The starting design is a 94-residue minibinder modelled against a Fis family transcriptional regulator from Lachnospiraceae.

Target sequence: MRGKYKIVVKNNRLHYEFEIKRNITVIRGDSATGKTTLINMLRQSENLGASSGIEVVCSVPCRILEGPNWKLILENSSGTIFFTDEENTFINTEEFATAVKNSDNYYVLITRENLYNLPYSVEEIYGIHCSGKYHDTKKMYNQMYQIYSDYQELSTVAERRTGTNMRDSRWSRYWSGDGSSV

Starting binder sequence: GPKKEVELLYEIDVTNLKDGGKKEQKMKVKDKDGDEYDVKAKVRKFKIDDDEYTVKMEIEIKKGDKTYKSEVLMDIEDDDDDDTLIVIRSKIKE

Predicted structure:
């Protein structure tokens, strides 16, 4: 698989529309409801087909990846966009990272976790937000937006420096997330 | 009482990390008032394209019994001939 894929997931109340550009896309951010609903719609469409009232529009298959047989599924799949979420703890393993690297598939990972073992770009970290009604319909429009930044109001800012330069002129982009502890 | 905002400035050296490489860097970092913090960074670097890497950092800052955590993800254009330092400014509220 190469290039960009446009994905539409819709029913009579909701319209998700977004584009993925690399083999690994991470969806995170504050709206847990929007992410959970997307996964449930994809699962219902896969299980119920046309009777789900859910339309999934993409030039390649879109499937849910879940359960104990995930590795066997990946070994027998190609040219597929797999969606999975943080309930699937296998996404945190080096075994999954190896399977992703060795596969000919795209992955949309819906998680707030760092996914330390996966080689994804900062440019492919997205949030989902509702932007109001979709055109003339009563549907709620859900769009992805990139959440990386050179600057954030958060507690951590990073920049690259090389050798003798006080500030690197070479290209860099970053994302940071804050945590706290007791 | 009023909360103090602390700013820490430190560097993480990723020059010698190769594709999939890991390191841990421990530092003692002082704020502008001379108060010392223990900083630990877990770092992993991945090649994601020809001359393009992503650097993943998990940062832990300790002072006394308090711990502050953050994660930083940075895409960089890499050149094998140059040192690569990532300058981090951490702001924490006590």
């Amino acid at each position: 698989m190469r290039g960009k894929y446009k994905i539409v997931v819709k029913n009579n109340r909701l319209h998700y529309e977004f584009e993925i550009k690399r083999n690994i896309t991470v969806i995170r951010g504050d709206s847990a409801t929007g992410k959970t609903t997307l996964i449930n719609m994809l699962r219902q469409s896969e299980n119920l087909g046309a009777s789900s009232g859910i339309e999934v529009v993409c030039s390649v298959p879109c499937r849910i990846l879940e359960g104990p047989n995930w590795k066997l599924i990946l070994e027998n799949s190609s040219g597929t966009i797999f969606f999975t979420d943080e309930e699937n703890t296998f996404i945190n393993t080096e075994e999954f990272a190896t399977a992703v690297k060795n596969s000919d598939n795209y992955y949309v990972l819906i998680t707030r976790e760092n996914l330390y073992n996966l080689p994804y770009s900062v440019e492919e970290i997205y949030g989902i937000h509702c932007s109001g009604k979709y055109h003339d319909t009563k549907k709620m429009y859900n769009q992805m937006y990139q959440i990386y930044s050179d600057y954030q109001e958060l507690s951590t800012v990073a920049e690259r420096r090389t050798g003798t330069n006080m500030r690197d002129s070479r290209w860099s982009r970053y994302w940071s997330g804050d945590g706290s502890s007791v | 009482g009023p909360k103090k905002e602390v700013e820490l400035l430190y560097e993480i050296d990723v020059t010698n990390l190769k594709d999939g490489g890991k390191k841990e860097q421990k530092m003692k970092v002082k704020d502008k008032d001379g108060d010392e913090y223990d900083v630990k960074a877990k770092v992993r670097k991945f090649k994601i394209d020809d001359d393009e890497y992503t650097v993943k950092m998990e940062i832990e800052i300790k002072k006394g019994d308090k711990t502050y955590k953050s994660e930083v993800l940075m895409d960089i254009e890499d050149d094998d001939d140059d040192d690569t330092l990532i300058v981090i400014r951490s702001k924490i509220k006590e």

The binder meets the target mainly through its beta strands. Side chains from strands 3 and 4 cover a target loop running from N114 to E123. Strand 5 pairs backbone to backbone with target R173, W175, G177 and G179, while strand 6 does the same along target S155 to R161. Salt bridges link binder E11, K22 and E52 to target R161, E94 and R22, respectively. All structures and outcomes here are computed, not measured, so real binding may differ.

Each variant is made from the current lead and compared with it, beginning with the starting design.

The first variant is K66Y/M74K, both on strand 5. Binder K66 has no stable contact with the target, whereas M74 rests against target A158, E159, R160 and Y174. With K66Y/M74K in place, the binder is predicted to underperform the current lead. No reliable bound arrangement emerges. Putting a charge where methionine was packed may be costly, though the two edits cannot be separated.

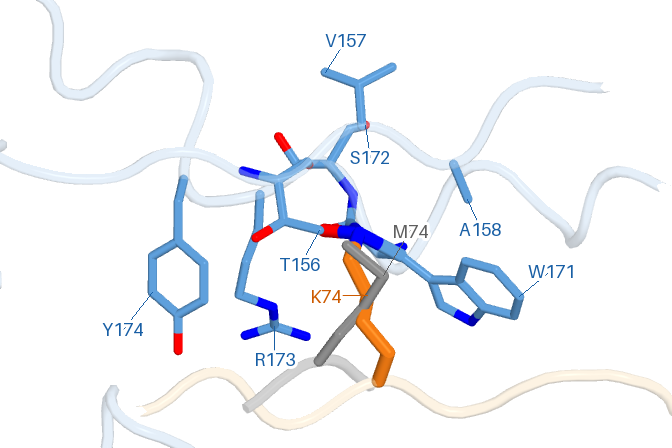
M74K near target A158 and Y174, with the old side chain gray, the new one orange and target residues blue. Throughout, dashed lines are the polar contacts of just the one model drawn; the text goes by what most predictions agree on, which may be fewer bonds.

Next comes I48V/Y68A/S90D. Binder I48, on strand 3, lies against target P119 and S121; Y68 has no consistent partner, and S90 grazes target S155 and T156. When these edits are applied, binding is expected to weaken. The binder cannot be placed with confidence. Valine may be too short to cover the proline, but either other edit could be responsible.

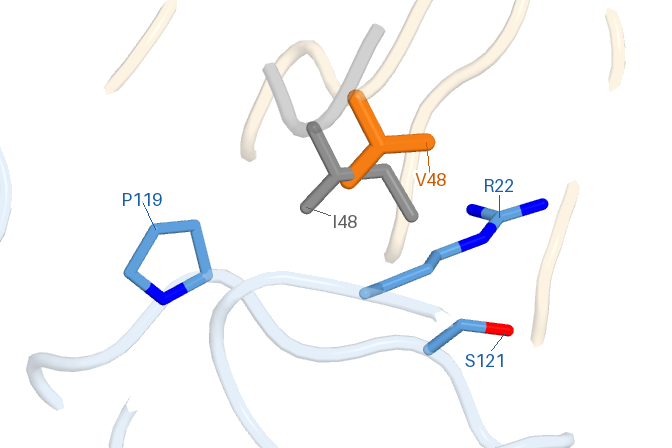
I48V beside target P119, S121 and R22.

E11N/R44E changes two charged residues. Binder E11, on strand 1, pairs with target R161, and R44, on strand 3, leans on target Y116 and hydrogen-bonds to N117. This variant probably binds worse, according to the prediction. Its position is uncertain, but removing a salt bridge and reversing a charge beside the target loop are both plausible costs.

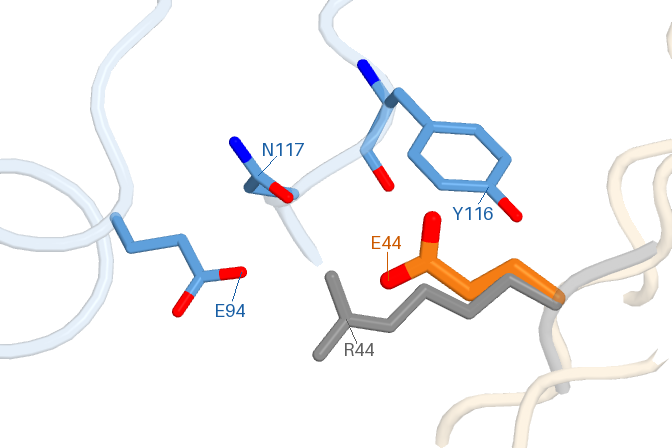
R44E laid onto the earlier design's pose, with target E94, Y116 and N117.

Let's talk about E71F. Binder E71, on strand 5, touches target N114 and shares a backbone hydrogen bond with G177. The edit is predicted to help binding greatly, and this variant becomes the current lead. F71 still lies against N114, although the backbone bond drops out. The contacts alone do not explain the gain; perhaps an aromatic ring is easier to bury here than a carboxylate, which must shed tightly held water.

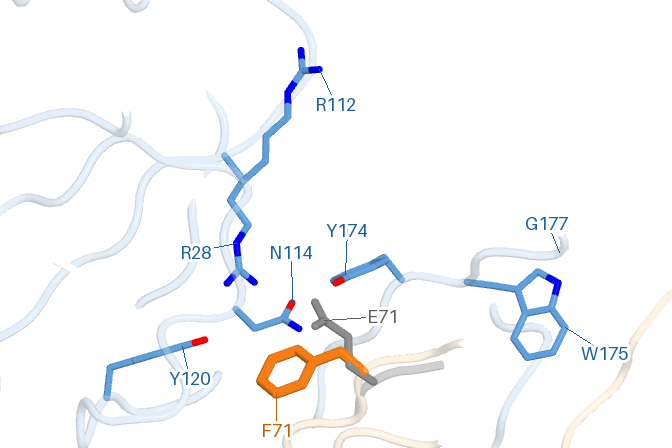
E71F among target N114, Y120, W175 and G177.

In E58D/T67I/D75G, binder E58 starts against target Y116, and T67 only brushes S180. Binder D75, on strand 5, hydrogen-bonds to target S121 and the backbone of V122. With these edits in place, the modelled binder falls far behind the current lead. D58 finds a hydrogen bond to target N114, I67 has no lasting contact, and G75 merely skims S172 and R173. The bridge from binder E52 to target R22 also disappears. Glycine is a reasonable suspect, since it removes a bonding side chain and tends to loosen strands, but it is not tested alone.

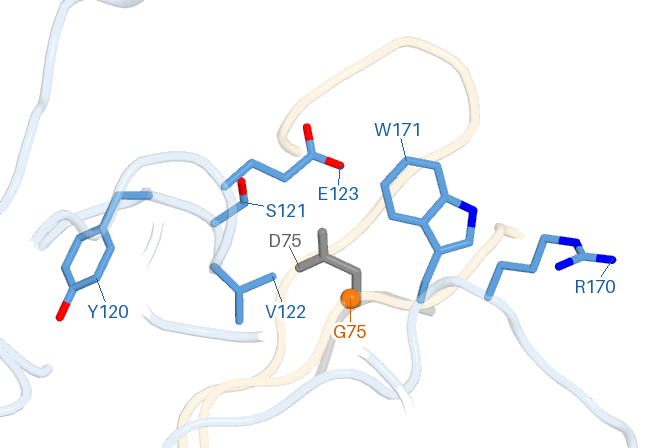
D75G next to target S121, V122 and E123.

V87R alters strand 6, where binder V87 pairs with the backbone of target E159 and nestles against R161. When V87R is applied, the predicted binding weakens. R87 keeps the backbone bond but loses the R161 contact. In this setting, it seems to give up packing without gaining anything in return.

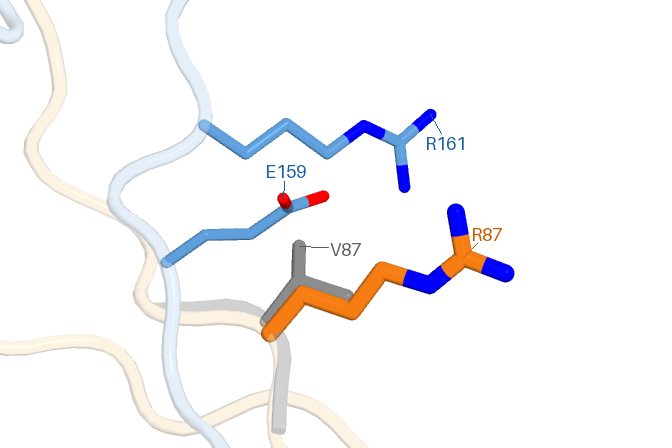
V87R with target E159 and R161.

T54A/I76L/I92V spans three strands. Binder T54 hydrogen-bonds to the backbone of target Y120, I76 sits against target R160, and I92 makes no regular contact. The variant is computed to bind far worse, and it has no dependable placement. Alanine lacks threonine's hydroxyl, and leucine branches differently from isoleucine, so either lost bonding or altered packing could contribute.

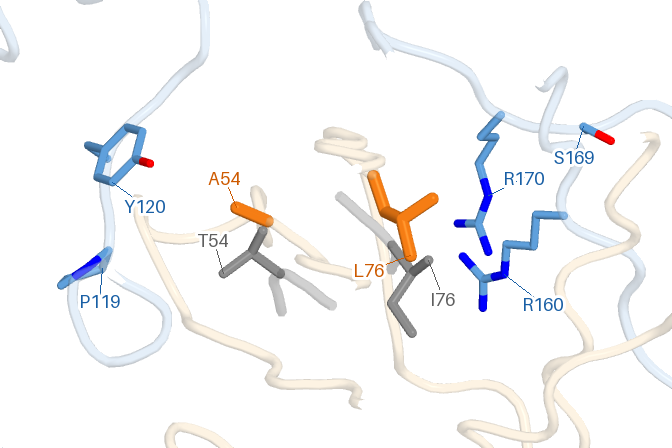
I76L and T54A with target P119, Y120 and R160.

Now consider L73A/D75N/R89K. On strand 5, binder L73 presses against target Y120 and V122, while D75 bonds to S121 and V122. On strand 6, R89 pairs with target V157 and packs against it. The combination is predicted to help binding, and all three edits join E71F in the current lead. A73 makes only light contact, N75 preserves the hydrogen bonds, and K89 retains the backbone pairing. Binder K56 shifts its bonding from the backbone of target L115 and L118 to that of Y120. A smaller residue at 73 may let the loop settle differently, or a neutral one at 75 may sit more easily near target E123; no single edit can be credited.

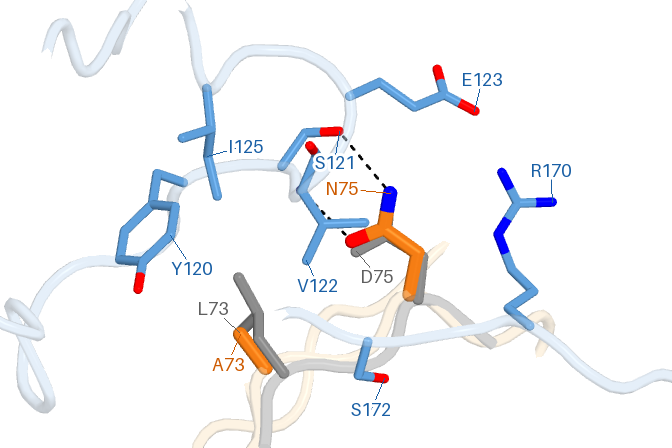
D75N and L73A beside target Y120, S121, V122 and E123.

E77P edits the end of strand 5, where the backbone of binder E77 hydrogen-bonds to target R160. With E77P in place, the binder is expected to underperform the current lead by a wide margin. Proline restricts the backbone and removes a negative charge, but without a trustworthy structure the cause remains open.

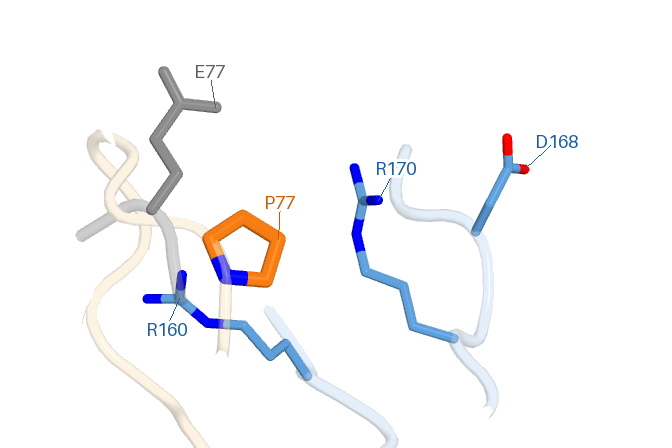
E77P near target R160, D168 and R170.

K42V/T84L replaces binder K42, which lies along target Y116, and T84, which meets target R160. When both edits are applied, binding is predicted to weaken sharply. The bound position is unresolved. Valine may lack lysine's reach toward the tyrosine, or leucine may fit poorly beside the arginine. Added hydrophobicity does not guarantee better packing.

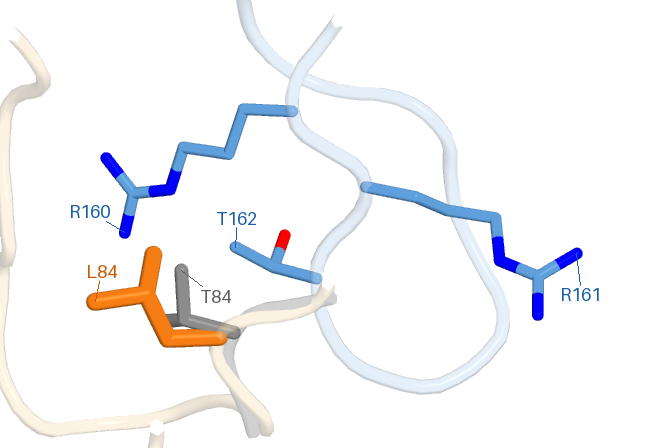
T84L laid onto the earlier design's pose, with target R160, R161 and T162.

E52D shortens an acid on strand 4. Binder E52 forms a salt bridge with target R22 while lying near the like-charged E123. The E52D variant binds far worse in the prediction. D52 holds no stable contact, binder I48 leaves target P119 and S121, and binder T54 loses its bond to Y120, although it now packs there. Binder K56 regains its earlier backbone partners. Since the charge is unchanged, reach is the likely issue, with effects that spread along the target loop.

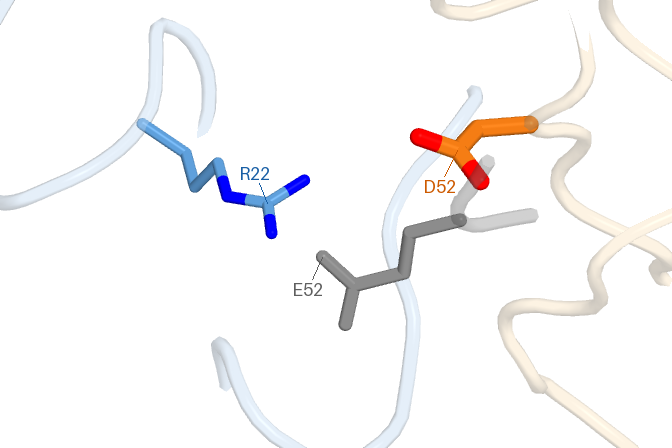
E52D and target R22.

Let's turn to D65E/F71M. Binder D65 sits in a loop without a regular target partner, while F71 in the current lead touches target N114, Y116 and W175. The pair is expected to hurt binding badly. No clear complex emerges. Flexible methionine may be a poor substitute for a flat ring among aromatic neighbours, though D65E cannot be ruled out.

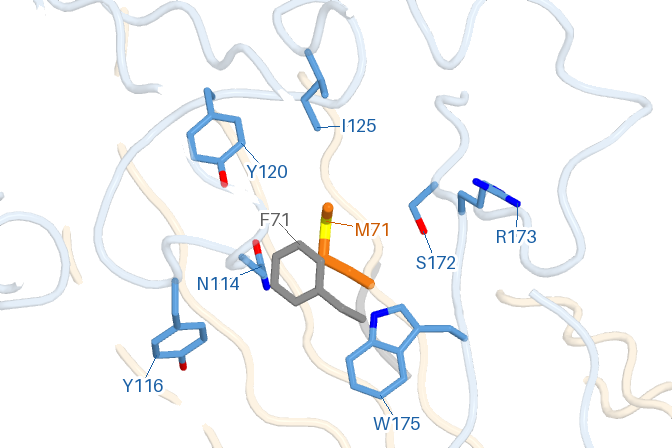
F71M among target N114, Y116 and W175.

R44L changes only the binder arginine that lies against target Y116 and hydrogen-bonds to N117. With R44L in place, the modelled binder appears much weaker than the current lead, and its placement is uncertain. Leucine offers a nonpolar surface but no side-chain hydrogen bond. Together with the earlier variant containing R44E, this suggests that the site prefers a long side chain able to donate one.

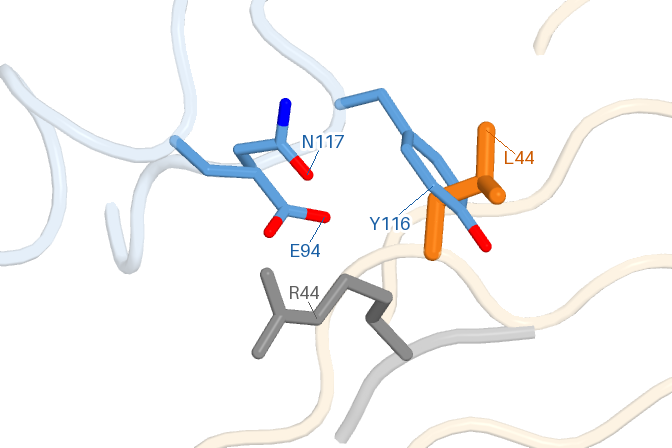
R44L laid onto the earlier design's pose, beside target E94, Y116 and N117.

T54R/F71N revisits two positions. Binder T54 touches target P119 and bonds to the backbone of Y120, while F71 sits among target N114, Y116 and W175. When these edits are applied, predicted binding drops steeply. New contacts cannot be assigned reliably. Arginine may crowd a site suited to threonine, and asparagine cannot supply a ring's broad surface; either could matter.

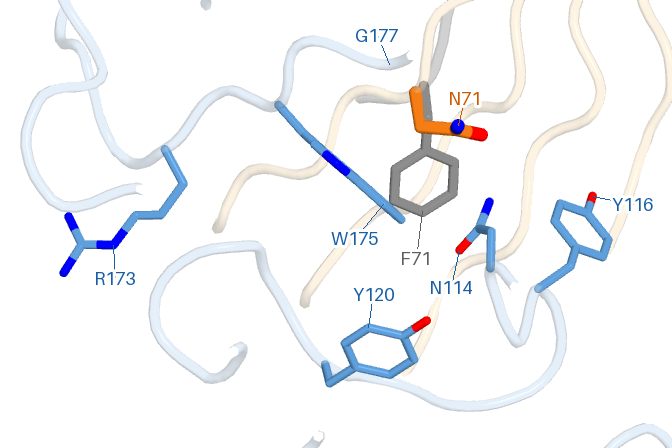
F71N with target N114, Y116, Y120 and W175.

D49W puts a large aromatic on strand 3, where binder D49 only grazes target R2 and R22. The D49W variant is predicted to bind about equally well, so the current lead stays. W49 finds no lasting partner, and exchanging one marginal residue for another probably changes little.

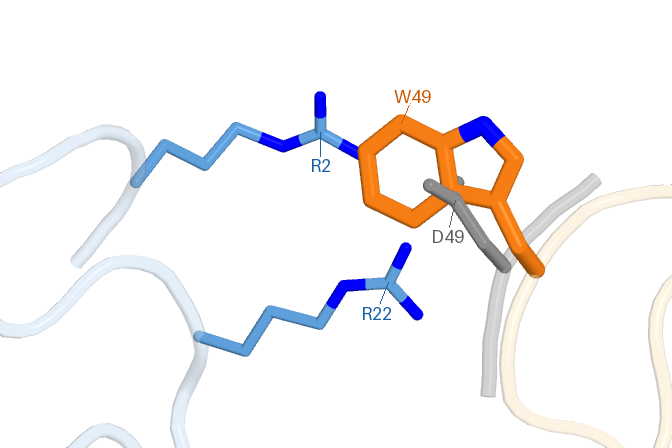
D49W near target R2 and R22.

Let's talk about E77K, a charge reversal at the binder residue whose backbone bonds to target R160. It is computed to hurt binding severely. The binder has no well-defined position, but repulsion between lysine and R160 is a plausible reason.

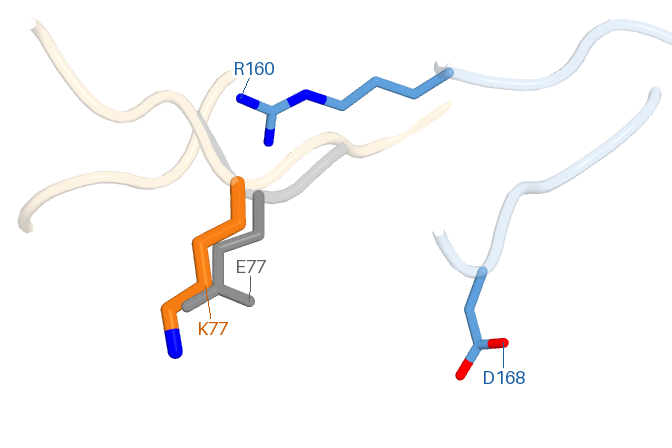
E77K with target R160 and D168.

E77P/V87R combines two edits already tried separately. In the current lead, binder E77 and V87 use their backbones to bond to target R160 and E159, respectively. With both edits in place, the binder is predicted to outbind the current lead, and both are kept. P77 rests against R160, and R87 now forms a salt bridge with E159. Binder D49 also gains a bridge to target R22, and binder K69 pairs with the backbone of target G179. E77P alone fares much worse on this same lead, so V87R makes the difference when proline is present, despite its poor showing on an earlier lead. The pair may allow a different local fit.

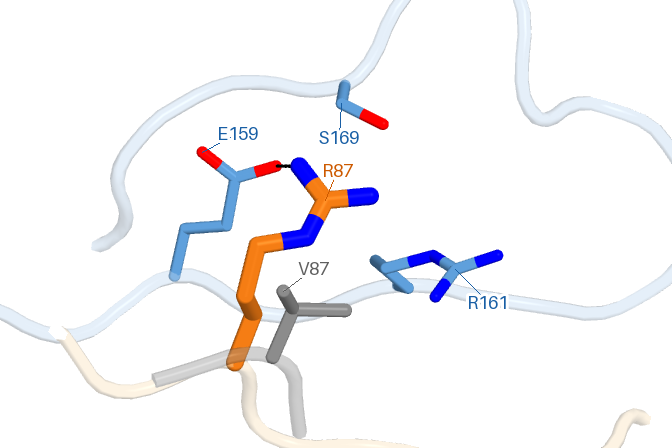
V87R beside target E159, R161 and S169.

This last variant is the best overall. It carries E71F/L73A/D75N/E77P/V87R/R89K, has a confidently modelled interface, and is predicted to bind far better than the starting design.

Final binder sequence: GPKKEVELLYEIDVTNLKDGGKKEQKMKVKDKDGDEYDVKAKVRKFKIDDDEYTVKMEIEIKKGDKTYKSFVAMNIPDDDDDDTLIRIKSKIKE

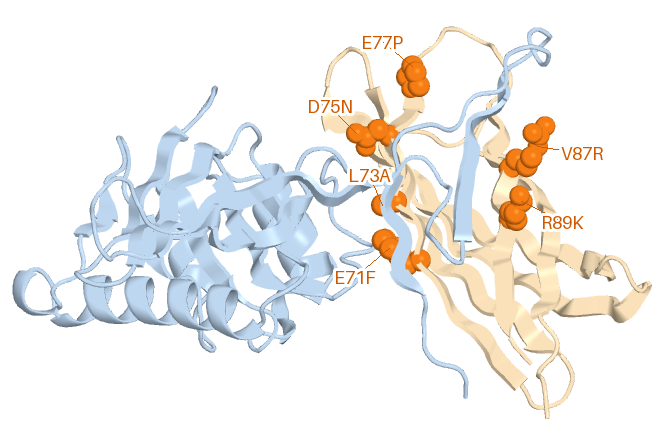
The whole final complex, with the target pale blue, the binder pale orange and side chains that differ from the start as orange spheres.

The predictions favor a binder that covers the target's N114 to E123 loop while pairing strand 5 with target W175, G177 and G179. The clearest preference is phenylalanine at binder position 71, against target N114, Y116 and W175. Arginine at 44 supplies both packing and a hydrogen bond, and binder F46 and I48 cover target P119. Evidence from combined edits, which is less direct, supports threonine at 54, methionine at 74 and a hydrogen-bonding side chain such as asparagine at 75, with alanine accepted at 73.

Around that core, the predictions favor an acid that can reach target R22, supplied first by binder E52 and finally by D49. Near target E159 and R160, they favor binder P77 and R87 as a pair. They argue against introducing either of those alone, placing lysine at 77, shortening E52 while it holds the salt bridge, or giving up the arginine at 44 or the aromatic ring at 71.